Side-chain swaps in a minibinder against a Streptomyces DNRLRE domain-containing protein

This site on a DNRLRE domain-containing protein from Streptomyces posed a mixed chemical problem. It consisted mostly of loops, where leucines, prolines and a tryptophan lay among arginines, small polar side chains and exposed backbone. A binder had to cover the greasy parts without stranding the polar groups between them. The structures and binding effects described here all came from computation, and none was measured.

Target sequence: MTTPPPIVRPGQRLSASIMNQAFLIGRLVFSAYRDAEQQISSNTVGQSADALQWDNVSVDLLGGWSAAQPGRYRPTVSGWYKVTGTVSLQSASGGSPLLRGASWRLNGALPPAATTRPWVGGGGTTYLAFAAPDLPLACNGVGDYLELCPFQNSGSAVPTATGSTRPSIAIYYAGPA

Starting binder sequence: SEKEKRAKELIDEFNRRYKELAKEYEREMKEAGGKRDEKEIFKKFKDQVWEAHDKNIERLRKNDQQ

Folding the sequences together gives this model.
């Protein structure tokens, strides 16, 4: 799902917004990970209260991330953002297989097709690392914000993984809406 | 807010259904005790949970949109 870039013709005056959007197409605009464990509450859908709180930011081309709200990415250019990431959860106790997954949220709401739920078979104590849903999401460039929200249903809080499987996020600008 | 209350109701409804399904799964696994095809028992449980969860996620999405 892409929008073609604007067409610029000879003699046409160029706005800063047209130039910024063209410059950004295909660029990695945000990349981060979480090194420290984060306790993920027991729920059946990813909630904003459990949004992954990024503690190491590698790329923030648009300045859309702030330590004051470390779970939110608020891009400052309008358009489509291709969101990707990795979610991981440590083992949990339980007699039944566990439901685990992740949802993206846009302004605290669930977008279509934005939830994944890999399944861990029998006696679910298994450590699990998995891809977040990979989809485009439109942001208005002013106040729209994105969150990546894991979920699990063991009945108690479960920490995210550390080390080589720690949670991560990468967001690319895909073009004007 | 009314949206937050409804979202909680929907989550609680799924949690109740999950608990019912998990109890049935645990009973069937205990009765199997290695004598029956445990893969089929697990598949039945997974399919039932996935169906219920699909419906619940869609209801939560619709609630977000109002």
């Amino acid at each position: 799902m892409t929008t073609p870039p604007p067409i610029v013709r000879p003699g046409q005056r160029l706005s800063a917004s047209i130039m910024n959007q063209a410059f950004l197409i295909g660029r990695l605009v945000f990349s981060a990970y979480r090194d420290a464990e984060q306790q993920i509450s027991s729920n059946t859908v990813g909630q904003s209260a459990d949004a992954l709180q990024w503690d190491n930011v590698s790329v923030d081309l648009l300045g859309g991330w702030s330590a004051a709200q470390p779970g939110r990415y608020r891009p400052t250019v309008s358009g489509w953002y291709k969101v990707t990431g990795t979610v991981s959860l440590q083992s949990a106790s339980g007699g039944s297989p566990l439901l685990r997954g992740a949802s993206w949220r846009l302004n605290g709401a669930l977008p279509p097709a934005a939830t994944t739920r890999p399944w861990v078979g029998g006696g679910g104590t298994t450590y699990l690392a998995f891809a977040a849903p990979d989809l485009p999401l439109a942001c208005n460039g002013v106040g729209d914000y994105l969150e990546l929200c894991p979920f699990q249903n063991s009945g108690s809080a479960v920490p995210t993984a550390t080390g080589s499987t720690r949670p991560s996020i990468a967001i690319y600008y895909a073009g004007p809406a | 807010s009314e949206k937050e209350k409804r979202a909680k109701e929907l989550i609680d409804e799924f949690n109740r259904r999950y608990k019912e399904l998990a109890k049935e799964y645990e009973r069937e696994m205990k009765e199997a005790g290695g004598k029956r095809d445990e893969k089929e028992i697990f598949k039945k449980f997974k399919d039932q949970v996935w169906e219920a969860h699909d419906k619940n996620i869609e209801r939560l999405r619709k609630n977000d949109q109002q």

The binder had 66 residues and met the target with two helices. The first contributed F14, Y18 and E26. The second did most of the work, running from a cluster around target W119, past target R117 and V45, to the loop around target L110. Each design was compared with the reference, meaning the best binder up to that point, which at first was the starting sequence.

The first design carried H53→E. Binder H53, midway along the second helix, lay against target L99, R117 and F151 and formed hydrogen bonds with R117 and the backbone of target T44. In this variant, the predicted hold on the target was weaker, and the swap was dropped. No reliable binding pose emerged. Glutamate could in principle pair with the arginine, but it probably could not replace a ring that both filled space and offered a hydrogen-bond donor.

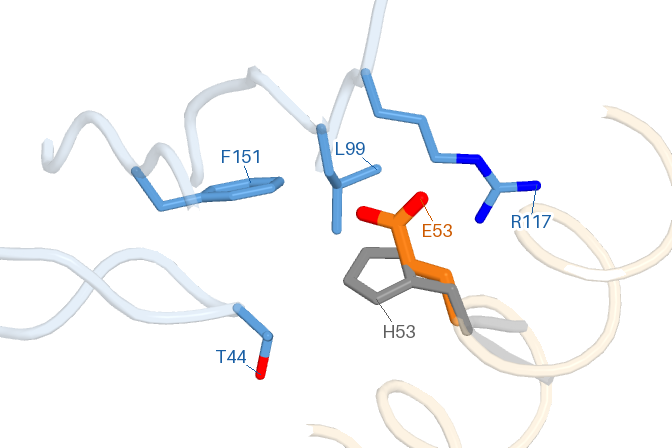
H53→E laid onto the reference pose, with the old side chain gray, the new one orange, and target T44, L99, R117 and F151 blue. Dashes in these pictures mark polar contacts in a single prediction; only those that persist from model to model count as bonds in the text.

R61→L altered a residue late in the second helix that rested on target L110 and P112. The binder carrying it underperformed the reference in predicted binding, so R61 stayed. The variant could not be placed with confidence. Leucine would seem to suit those nonpolar neighbours, but the loop also exposed backbone groups, which may have favored a longer side chain with a suitable polar tip.

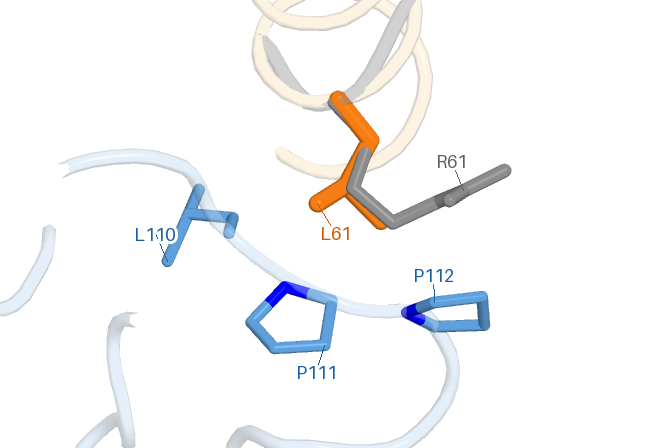
R61→L overlaid on the reference pose beside target L110, P111 and P112.

R61→K replaced the same arginine against target L110 and P112 while keeping its positive charge. Set against the reference, this variant was a weaker binder in the prediction and was discarded. Its position on the target was uncertain. Positive charge alone was apparently not enough to reproduce what arginine did there.

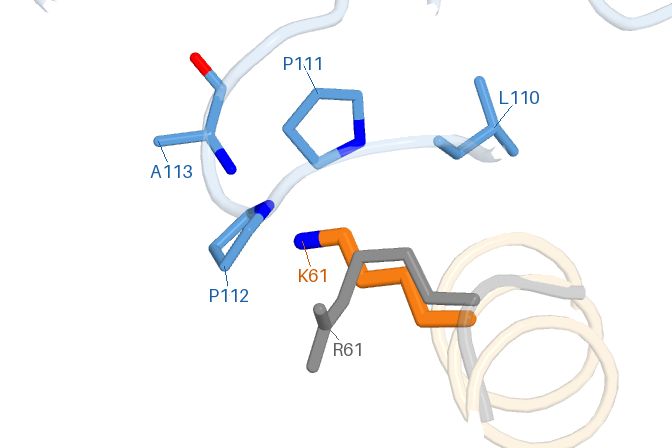
R61→K overlaid on the reference pose along target L110 through A113.

A22→M lengthened a first-helix residue that had no consistent contact with the target. With this swap applied, binding was predicted to be reduced, and alanine was retained. There was no dependable pose to explain the result, although the larger side chain may have crowded its surroundings.

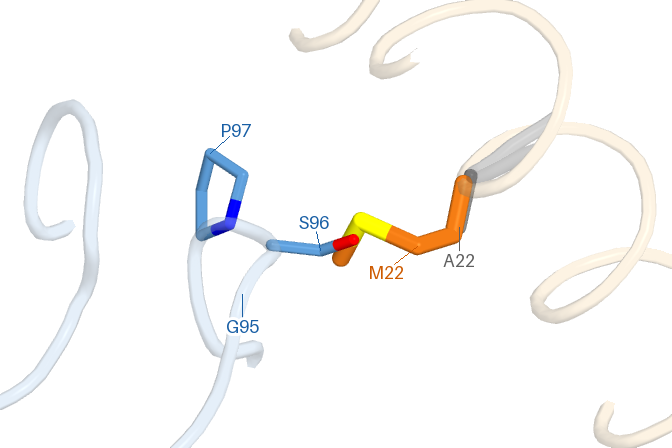
A22→M placed on the reference pose near target G95, S96 and P97.

H53→R returned to the histidine lodged among target T44, L99, R117 and F151. The computed effect was a looser hold, and H53 remained. The new contacts could not be established, but arginine would have brought a positive charge next to target R117. Since both charges had fared worse here, the compact shape and hydrogen-bonding pattern of histidine were probably what mattered.

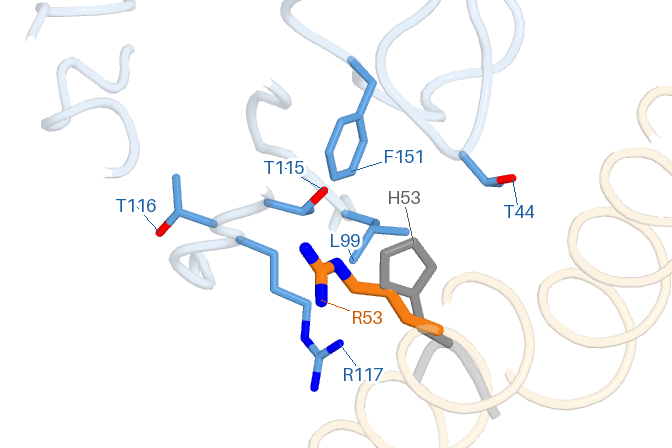
H53→R placed on the reference pose among target T44, L99, T115, R117 and F151.

K46→L changed a second-helix lysine that leaned on target W119. In this variant, the modelled hold was weaker, so lysine was kept. No trustworthy pose was found. The flexible methylene chain of lysine can lie along an indole ring while its charge stays in water, an arrangement that branched leucine may have been unable to match.

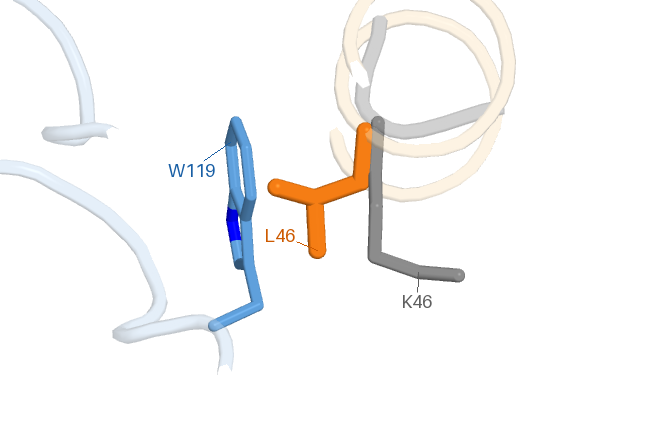
K46→L superimposed on the reference pose next to target W119.

E26→N shortened and neutralized a first-helix glutamate that hydrogen-bonded to target S96. This binder fell short of the reference in predicted binding and was set aside. Its placement was unresolved. Asparagine can also bond to a serine, so the loss may have reflected its shorter reach or missing charge.

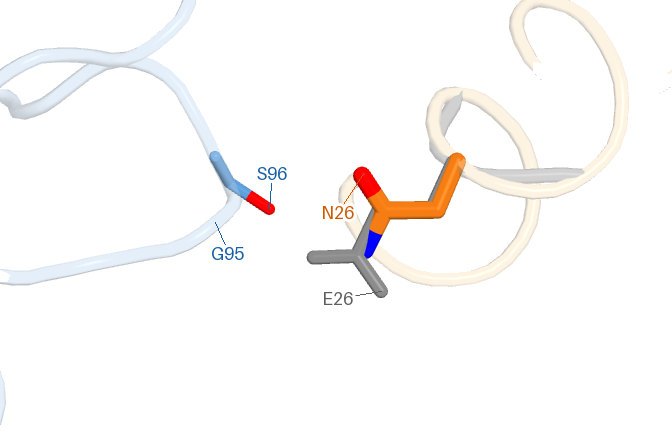
E26→N superimposed on the reference pose near target G95 and S96.

I11→R put a long, charged side chain on the first helix, where isoleucine had only grazed target N43, T44 and Q47. Compared with the reference, the variant was computed to be a weaker binder, and it was not kept. It had no well-defined pose. The polar neighbours offered possible partners, but any gain may have been outweighed by losing isoleucine's packing within the binder.

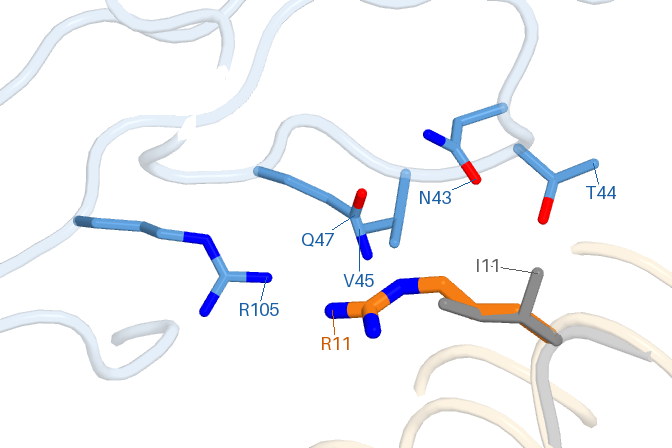
I11→R laid onto the reference pose with target N43, T44, V45, Q47 and R105.

I11→Y placed an aromatic ring at that same marginal contact with target N43, T44 and Q47. With it applied, expected binding was reduced, and I11 stayed. Again the pose was uncertain. Two chemically different, larger residues had now lost ground, which suggested limited room at this position.

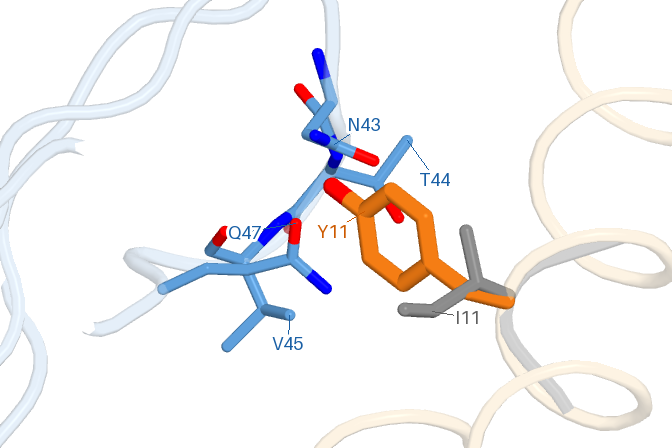
I11→Y laid onto the reference pose with target N43, T44, V45 and Q47.

E26→I exchanged the hydrogen-bond partner of target S96 for a branched hydrocarbon. The predicted hold was looser, leaving the starting sequence as the reference. No contacts could be assigned reliably. Isoleucine cannot hydrogen-bond through its side chain, and together with the asparagine result this pointed to a preference for glutamate's long, charged arm.

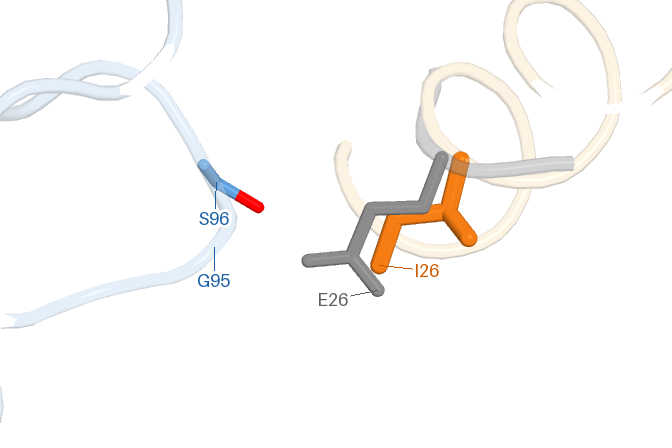
E26→I overlaid on the reference pose beside target G95 and S96.

N56→H changed a second-helix residue that only brushed target T44. In this variant, the predicted hold was far stronger, and it became the reference. H56 formed a hydrogen bond to T44. Nearby, binder I57 gained contact with target T115 and binder R61 bonded to the backbone of target L110, while binder D64 lost its own bond to that backbone and its contact with target A109. The imidazole probably reached T44 better than the amide had, adding a second anchor to a residue already held by binder H53.

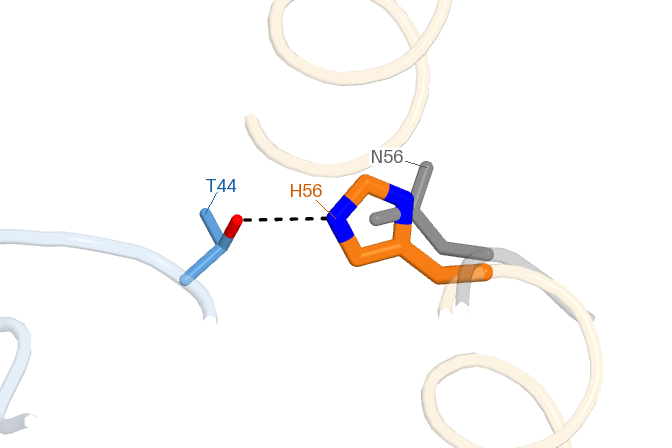
N56→H beside target T44.

R61→E, made with H56 in place, reversed the charge of a residue that now touched target L110, P111 and P112 and bonded to the L110 backbone. This binder outperformed the reference by a wide margin in predicted binding and replaced it. E61 still lay against L110 and P112 and accepted a hydrogen bond from the backbone of target A113. Binder F42 and V49 gained contact with target L98, and binder D64 regained target A109. Binder Y18 lost target N153, and binder W50 lost a backbone hydrogen bond to target R117.

Glutamate probably combined useful packing with an acceptor for the loop backbone, which leucine, lysine and arginine side chains all lacked. Its charge may also have suited an arginine-bearing site. The leucine and lysine designs had lacked H56, however, so that comparison was imperfect.

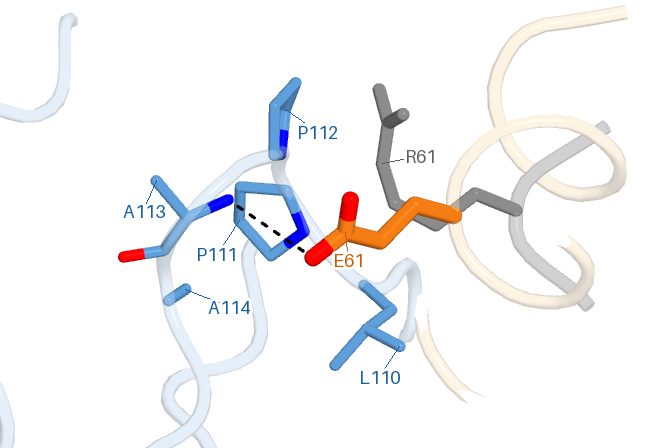
R61→E along the target loop from L110 to A114.

H56→F replaced the ring that hydrogen-bonded to target T44 with a nonpolar one. Set against the reference, this variant was a far weaker binder in the prediction, and H56 was retained. No convincing pose emerged. With both asparagine and phenylalanine well behind histidine, the position appeared to need a polar group held at the proper distance, and aromatic bulk alone did not serve.

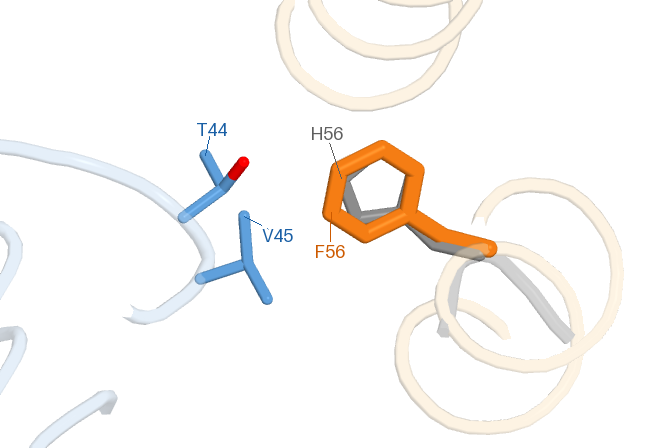
H56→F placed on the reference pose near target T44 and V45.

Y25→M altered a first-helix tyrosine that made only glancing contact with target S96. With this swap applied, computed binding was greatly reduced, so Y25 stayed. M25 had no persistent target contact, the binder shifted, and binder F42 lost contact with target L98. The tyrosine's slight direct contact did not explain so large an effect. Its ring may have supported the arrangement of the two helices.

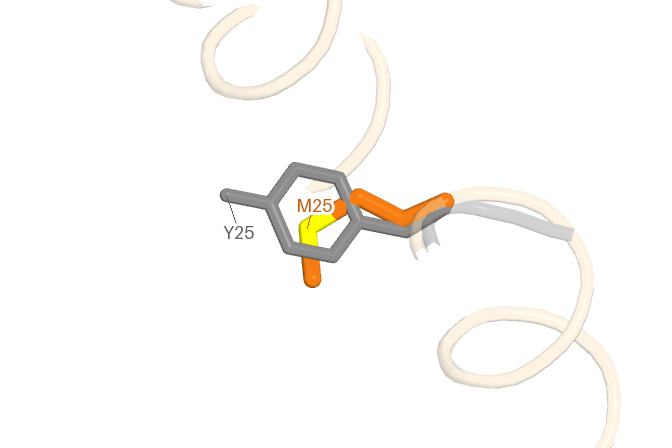
Y25→M with the earlier binder laid onto the new pose and no target residue close enough to draw.

W50→D put a small acid in place of a second-helix tryptophan that lay against target R117 and W119. The predicted hold was tighter, and the swap was carried forward. D50 still touched both residues, and it added a salt bridge to R117 and a hydrogen bond to W119. Binder Y18 regained target N153 and bonded to the backbone of target P97, and binder Y25 settled against P97. Binder F42, F45 and V49 lost contact with target L98. Pairing a carboxylate with the arginine and the indole NH was probably worth more than the bulk given up.

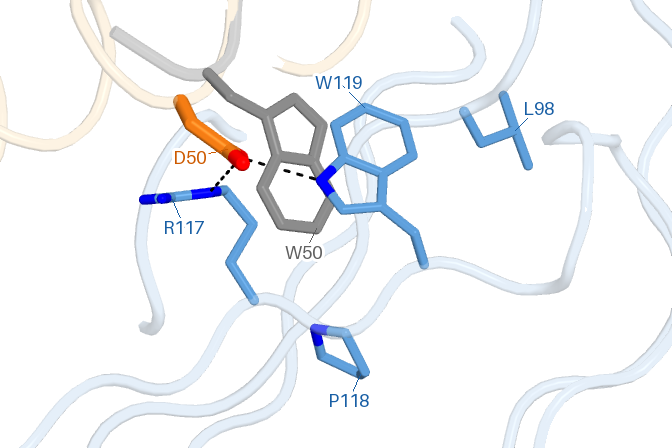
W50→D with target L98, R117, P118 and W119.

The best design overall was N56→H/R61→E/W50→D. It was predicted to bind far better than the starting binder, and its interface was modelled with confidence.

Final binder sequence: SEKEKRAKELIDEFNRRYKELAKEYEREMKEAGGKRDEKEIFKKFKDQVDEAHDKHIERLEKNDQQ

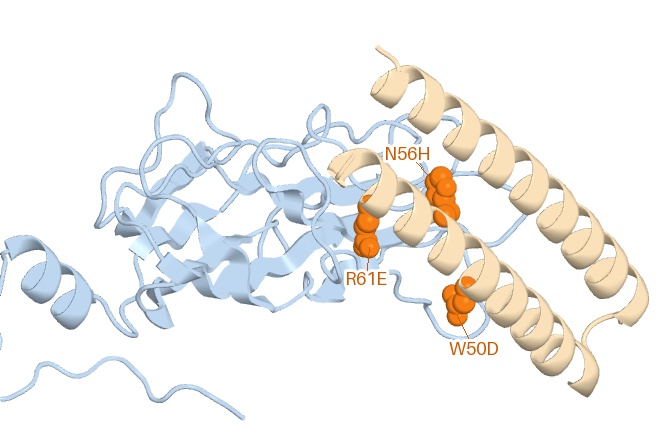
The final complex, with the target pale blue, the binder pale orange, and the side chains that differ from the start as orange spheres.

The predictions favored a second helix with a nonpolar end, a histidine-bearing middle and well-placed acids. Binder F42, F45, K46 and V49 covered target W119, while binder D50 and D54 paired with target R117. Histidines at 53 and 56 held target T44, flanked by binder F14 against target T44 and L99 and by binder I57 and L60 against target V45. Binder D64 paired with target R105. Position 61 did best as glutamate along target L110 to P112, although its bond to A113 was absent from the final model and so may not have been its main advantage.

On the first helix, Y18 and Y25 met target P97, and the predictions favored keeping I11, A22, Y25 and E26 even where direct contact was sparse. They disfavored glutamate or arginine at 53, the larger residues tried at 11 and 22, and nonpolar replacements at 26, 46, 56 and 61. Every predicted gain came from a polar side chain matched to a nearby polar group on the target.